Designing an antibody against ribonuclease P protein

The target is the ribonuclease P protein component from Actinomycetota: MMPAKYRLRRRGDVAHVLSKGKKTPSGSVVLHWLPQTNSEVSQVAFTVSKKVGNSVQRHRVTRVLRHIMMTEITQLNNPKAIVVRALSNAASTPTENLKRDIQTGISKVNANV

The starting antibody Fv, numbered sequentially along its heavy (H:) and light (L:) chains, is: VH: EVQLVESGGGVVQPGRSLRLSCAASGFTFSNYFMHWVRQAPGKGPEWVAVIDDDGDEAHSADSVKGRFTISRDNSFNTLYLQMNSLGPEDTAVYYCARDLYDTDDDDEDSQYPFWGQGTLVTVSS VL: QSVLTQPPSVSGAPGQRVTISCTGSSSIKIQDGYFHWYQQLPGRAPKLLIFDSNKRPSGVPDRFSGSKSGTSASLAITGLQTEDEAYYYCQSTDYNKAQLVFGGGTKVTVL

Predicted complex (target, then binder):
Amino acid sequence: MMPAKYRLRRRGDVAHVLSKGKKTPSGSVVLHWLPQTNSEVSQVAFTVSKKVGNSVQRHRVTRVLRHIMMTEITQLNNPKAIVVRALSNAASTPTENLKRDIQTGISKVNANV
Amino acid sequence: EVQLVESGGGVVQPGRSLRLSCAASGFTFSNYFMHWVRQAPGKGPEWVAVIDDDGDEAHSADSVKGRFTISRDNSFNTLYLQMNSLGPEDTAVYYCARDLYDTDDDDEDSQYPFWGQGTLVTVSS
Amino acid sequence: QSVLTQPPSVSGAPGQRVTISCTGSSSIKIQDGYFHWYQQLPGRAPKLLIFDSNKRPSGVPDRFSGSKSGTSASLAITGLQTEDEAYYYCQSTDYNKAQLVFGGGTKVTVL
């Protein structure tokens, strides 16, 4: 599972990234992000709303995205506060495609100055 | 130590009802999706029902839909299965099972799916 | 016909390698799902052997391994021992129906 140092836990911080962060769409997800000023490492949270599917589908999507980000969070070139927001098609998106969507999204985030 | 202890099984006549209970300890029960799974004599396991972590959503197998209701009480760390209109086809060992993951929780690093030891339900005339 | 198809039995001599296949029907999105494997000794509850297709819980020997490819999963037992004689069940999830699905089971016999 994801180490605590990589988790964006405070509701105020998550809401802040969602409202004020840059939006980087990538397939089945949107990465909402801001430069990190409160930590030397990137931190991530996940939002999977009821429009994604039933509770079992949402649970799977959250688990899969968390596992993917466990390895991909270290690929960010500068520390970020990130919220991974699942889109409604995420429940029907295979794990390999979710991984590709995250990897592509990370590359787009890194290309931003 | 994770523990799931099922109770409430027994011998009942067709058409009657039973309520199974599952006492959970050793983990934060309210963070986990919970299942009932049953195994008839000489057969493989069959999924019965699932309930999400706060009890808002539940789903059941077509074979028990309308007759069985899964529920939970997070203040008492207990999972329930209400079984109505029982028939001989419901004869099985009933297992309480914890799902693989909770949602956003700090104790995720050691989580496994976990099953109790089961309680026997026999439906016979 | 069960949703996940397993051979009804496999056998091997002590020390050999056996494999058990688990194949989903076309209506199940197994290529994306995680597979779990359970060992069931006679008279006992099923015990988790492999989770998330290839991970071992603490206490399970490394001679048990799992993999998946496409719509299939496989459990391998290397260095077969007499205590491995049991039934083995694969399990996955049908996310659209929000239900767990199980294989019919494979009896492993140690010769």

All structures and binding effects here are computed, not measured.

Is the H:V50I variant better, worse, or the same as the starting design for binding the target? Prediction: Worse. H:Val50, in CDR-H2, only grazes the target's Val56. Isoleucine adds just one carbon, yet the complex can no longer be modelled reliably, suggesting little spare room here.

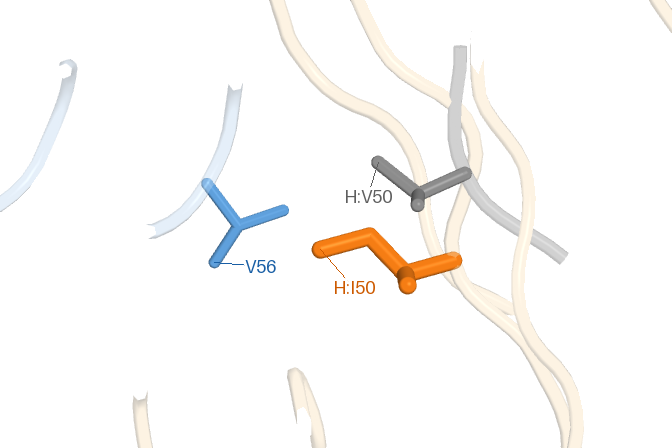
H:V50I near target Val56, with the old side chain gray, the new one orange and target residues blue. The close-ups each come from a single predicted structure, whose polar contacts are dashed; the description keeps to bonds found in a majority of the models.

Is the L:A98Y variant a poorer binder than the working design, still the starting antibody? Prediction: Yes, a poorer binder. L:Ala98, in CDR-L3, rests against target Val56. Tyrosine leaves the binding arrangement uncertain, perhaps because its ring cannot fit where a methyl group sat.

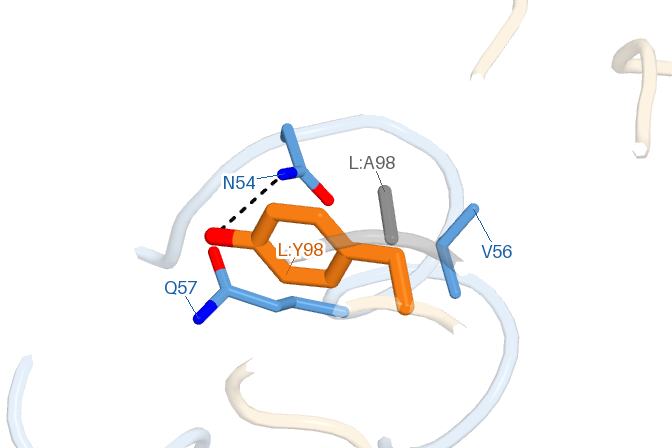
L:A98Y with target Asn54, Val56 and Gln57.

Might the L:Y95H change make this antibody a weaker binder? Prediction: Yes, much weaker. L:Tyr95, in CDR-L3, lies against target Val56 and Arg60 and makes a backbone hydrogen bond to Asn54. With histidine, no dependable complex emerges. The smaller, more polar ring probably covers this helical surface less well.

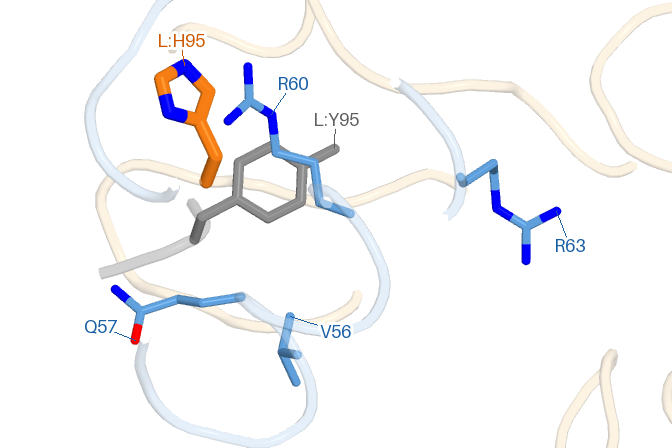
L:Y95H with target Val56, Gln57, Arg60 and Arg63.

If H:T103I were made, would binding suffer? Prediction: No, it would improve. In CDR-H3, H:Thr103 sits against target His59, whereas isoleucine only brushes His59 and Arg66. H:Tyr101 also loses its backbone hydrogen bond to target His59, so the contacts do not explain the gain. This variant becomes the working design.

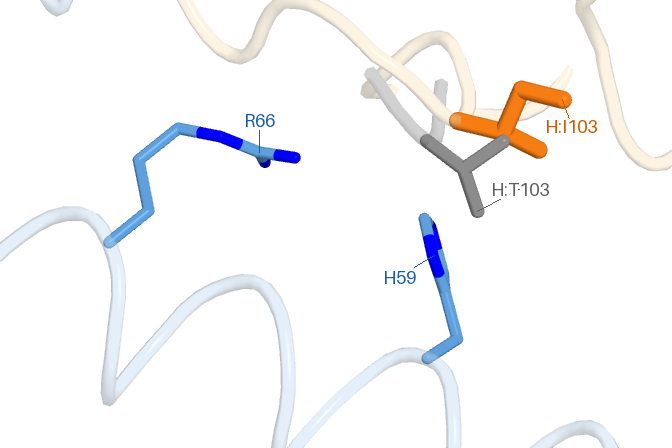
H:T103I with target His59 and Arg66.

Does H:I103T + L:I30L + L:Q31I hurt binding? Prediction: No, it helps. The restored H:Thr103 meets target His59 again and makes a backbone hydrogen bond to Arg66. In CDR-L1, position 30 has no lasting target contact before or after. L:Gln31 had none either, but L:Ile31 settles against target Arg60 and Ser92, plausibly covering the nonpolar stem of the arginine. The two light-chain changes are never tested apart, so neither earns sole credit. This becomes the working design, with threonine back at H:103.

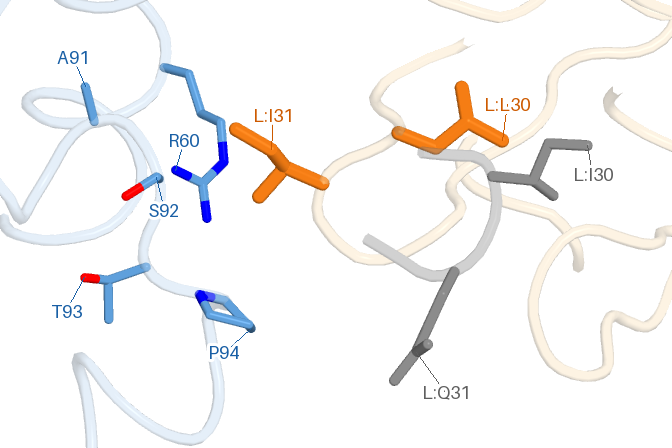
L:Q31I + L:I30L with target Arg60 and Ala91 to Pro94, the old binder laid onto the new pose.

Real talk, is H:D104P bad news for binding? Prediction: No, it's roughly neutral news. H:Asp104, in CDR-H3, skims target Arg7 and Arg66, and proline skims only Arg66. The acid forms no salt bridge, which may be why it is hardly missed. The change is not kept.

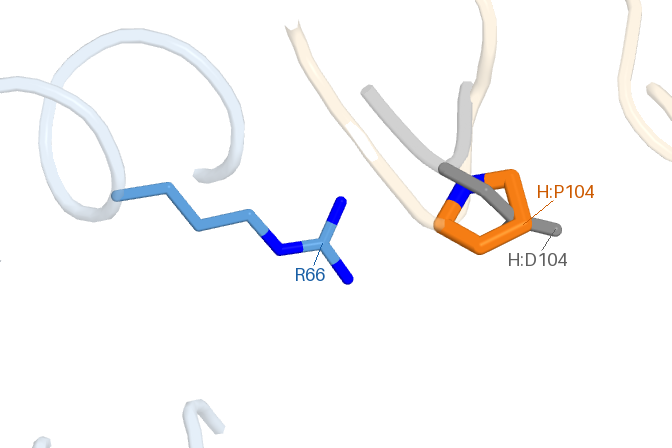
H:D104P with target Arg66.

Is H:F33Y + H:D52Q + L:Y95R better, worse, or the same as the working design? Prediction: Far worse. H:Phe33, in CDR-H1, lies against target Ser55, Val56 and His59, while H:Asp52, in CDR-H2, just reaches Ser55. L:Tyr95 covers Val56, Gln57 and Arg60. The variant has no trustworthy placement on the target. Arginine beside target Arg60 could be repelled, but any of the three changes may contribute.

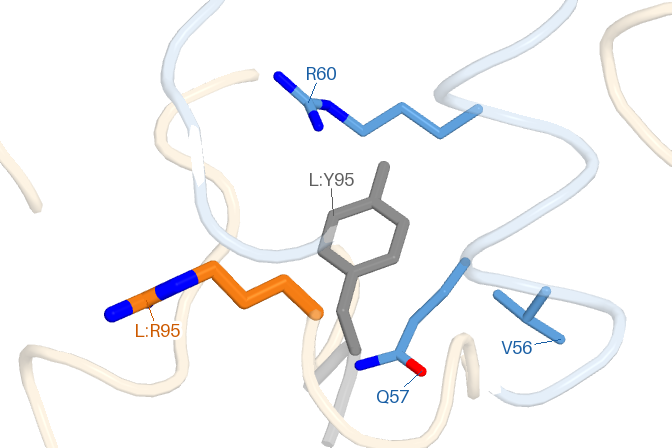
L:Y95R with target Val56, Gln57 and Arg60, the variant laid onto the earlier design's pose.

Is the H:E57N + H:D107L + L:D32T variant a poorer binder? Prediction: Yes, far poorer. H:Glu57, in CDR-H2, forms a salt bridge with target Arg58 and hydrogen bonds to Ser55. L:Asp32, in CDR-L1, pairs with Arg60 and hydrogen bonds to Thr95. H:Asp107, in CDR-H3, makes only glancing contact with Met1. Without these acids the complex is uncertain. Neutral side chains cannot form the two salt bridges, a likely cause, though the effects cannot be separated.

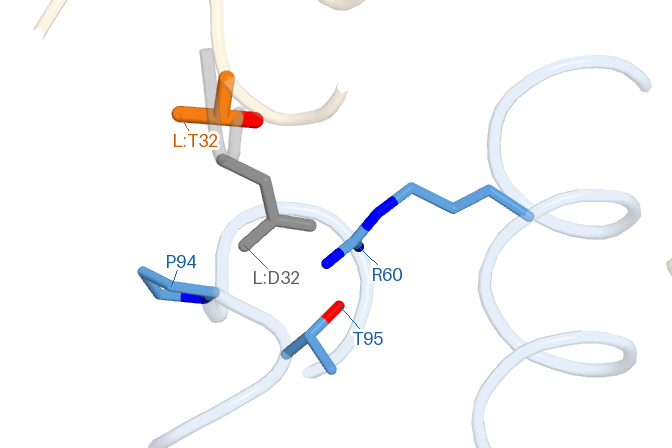
L:D32T with target Arg60, Pro94 and Thr95, the variant laid onto the earlier design's pose.

Might H:D102P make the antibody a weaker binder? Prediction: Not weaker; stronger, in fact. Aspartate and proline at this CDR-H3 position both lie at the fringe of target His59, so direct contacts offer no explanation. Proline restricts the backbone and may steady the loop in a useful shape. The change joins the working design.

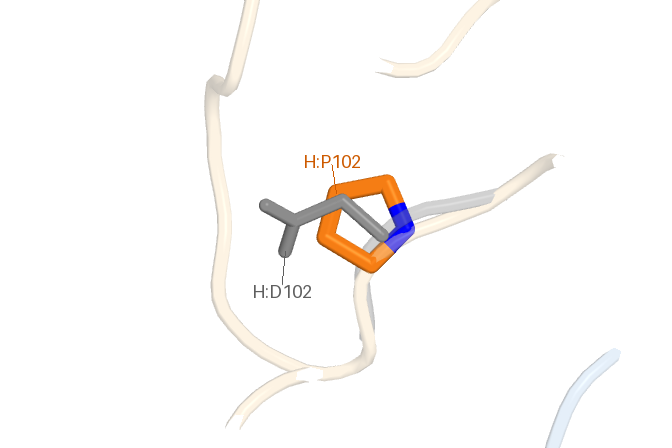
H:D102P, with no target residue close enough to be drawn.

If H:Y112R were made, would binding suffer? Prediction: Yes, it would suffer greatly. Neither residue at this CDR-H3 position keeps hold of the target. Elsewhere, however, H:His59 loses its hydrogen bond to target Ser55, and L:Ala98 parts from Asn54. The tyrosine may support the binding loops, and an added positive charge may suit this arginine-rich target poorly.

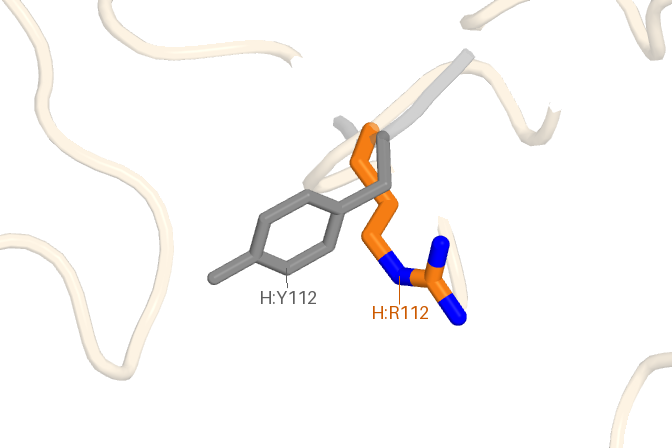
H:Y112R, with no target residue close enough to be drawn.

Does H:F33S + H:Y101T + L:I31W hurt binding? Prediction: Yes, badly. H:Phe33 covers target Ser55 and His59. H:Tyr101, in CDR-H3, leans on Arg63 and makes a backbone hydrogen bond to target His59. L:Ile31 fits against Arg60 and Ser92. The variant yields no convincing complex. Removing two rings may leave gaps, and tryptophan may crowd its site, but no single culprit is isolated.

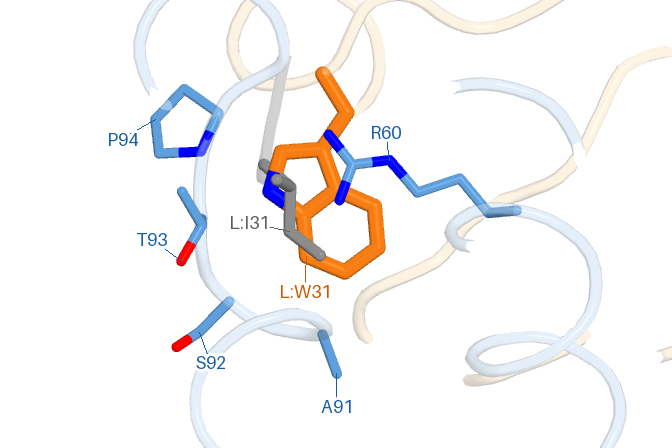
L:I31W with target Arg60 and Ala91 to Pro94.

Real talk, is H:F33I + H:Y101E + L:Y95V bad news for binding? Prediction: Yes, binding suffers severely. These changes remove the rings lying against target Ser55 and His59, Arg63, and Val56, Gln57 and Arg60, respectively, and the model no longer places the antibody with any certainty. Glutamate could in principle pair with Arg63, but it does not rescue this combination. The target helix seems to favor broad aromatic cover.

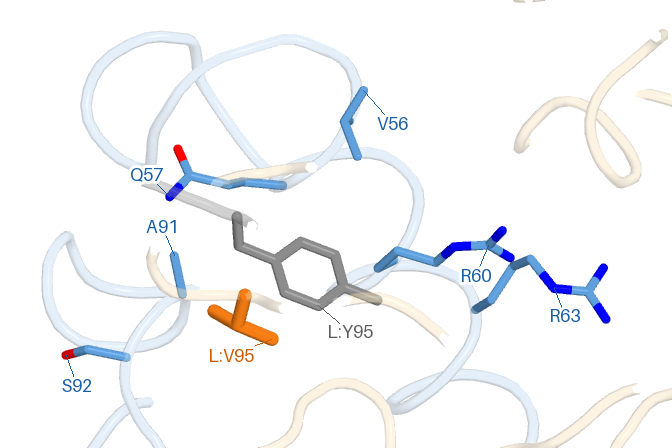
L:Y95V with target Val56, Gln57, Arg60, Arg63, Ala91 and Ser92.

With H:Pro102 now in place, is H:D104P better, worse, or the same as the working design? Prediction: Worse. The aspartate only grazes target Arg66, whereas proline presses against Thr62 and Arg66 and makes a backbone hydrogen bond to the latter. Its neighbors pay for this: H:Thr103 loses its own backbone bond to Arg66, H:Asp105 leaves Arg66, and H:Glu108 leaves Met1. Since the same change was neutral earlier, two nearby prolines may constrain the loop too much.

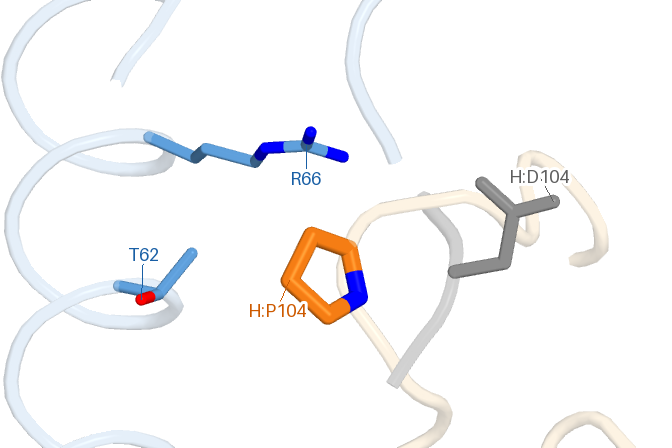
H:D104P with target Thr62 and Arg66.

Is the L:D32Q variant a poorer binder? Prediction: Yes, far poorer. Glutamine still touches target Arg60, but the aspartate's salt bridge, its hydrogen bonds to Thr95 and its contact with Pro94 all disappear. L:Ile31 also leaves Arg60 and Ser92, and H:His59 loses its bond to Ser55. New contacts, H:Asp52 against Ser55 and a salt bridge from H:Asp105 to Arg66, do not compensate. The short, charged side chain appears to anchor CDR-L1.

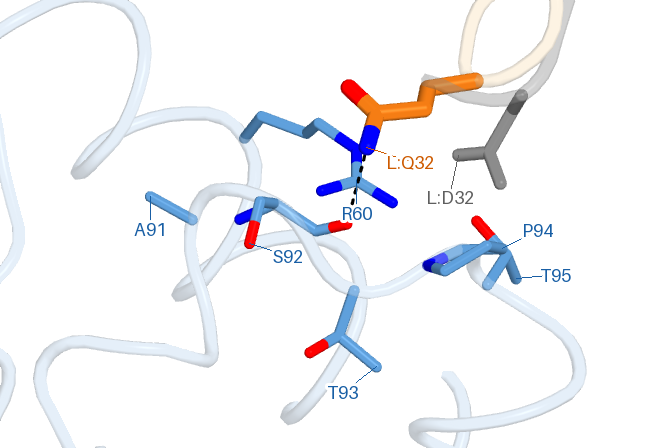
L:D32Q with target Arg60 and Ala91 to Thr95.

The best design overall carries H:D102P + L:I30L + L:Q31I. It has a confidently modelled interface and is predicted to bind far better than the starting antibody.

Its sequence is: VH: EVQLVESGGGVVQPGRSLRLSCAASGFTFSNYFMHWVRQAPGKGPEWVAVIDDDGDEAHSADSVKGRFTISRDNSFNTLYLQMNSLGPEDTAVYYCARDLYPTDDDDEDSQYPFWGQGTLVTVSS VL: QSVLTQPPSVSGAPGQRVTISCTGSSSIKLIDGYFHWYQQLPGRAPKLLIFDSNKRPSGVPDRFSGSKSGTSASLAITGLQTEDEAYYYCQSTDYNKAQLVFGGGTKVTVL

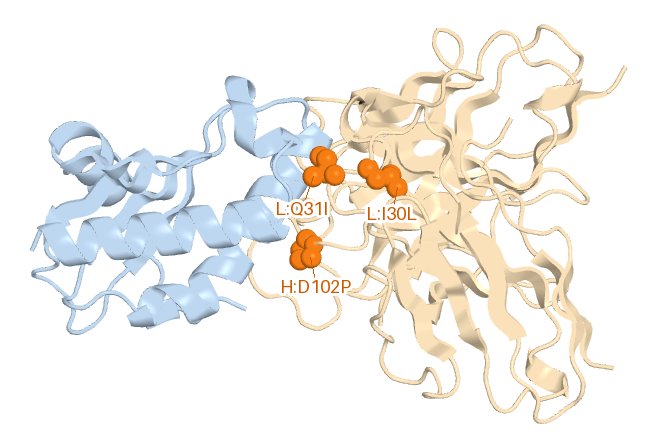
The final complex, with the target pale blue, the binder pale orange and the side chains that differ from the start as orange spheres.

So what does this target want? The predictions favor acids facing its basic residues. The clearest case is L:Asp32, which links target Arg60 and Thr95. The final model also pairs H:Glu57 with Arg58, H:Asp56 with Lys50, and H:Asp105 and H:Asp106 with Arg7, though none of these is tested alone.

Along the target helix from Ser55 to Arg63, the predictions favor keeping the aromatic L:Tyr95, H:Phe33 and H:Tyr101, with only the first examined by itself. They also favor nonpolar L:Ile31 against Arg60 and Ser92, accompanied by L:Leu30, and proline at H:102.

They argue against larger side chains at H:50 and L:98 near target Val56, neutralizing L:Asp32, replacing H:Tyr112 with arginine, and adding proline at H:104 once H:102 has one.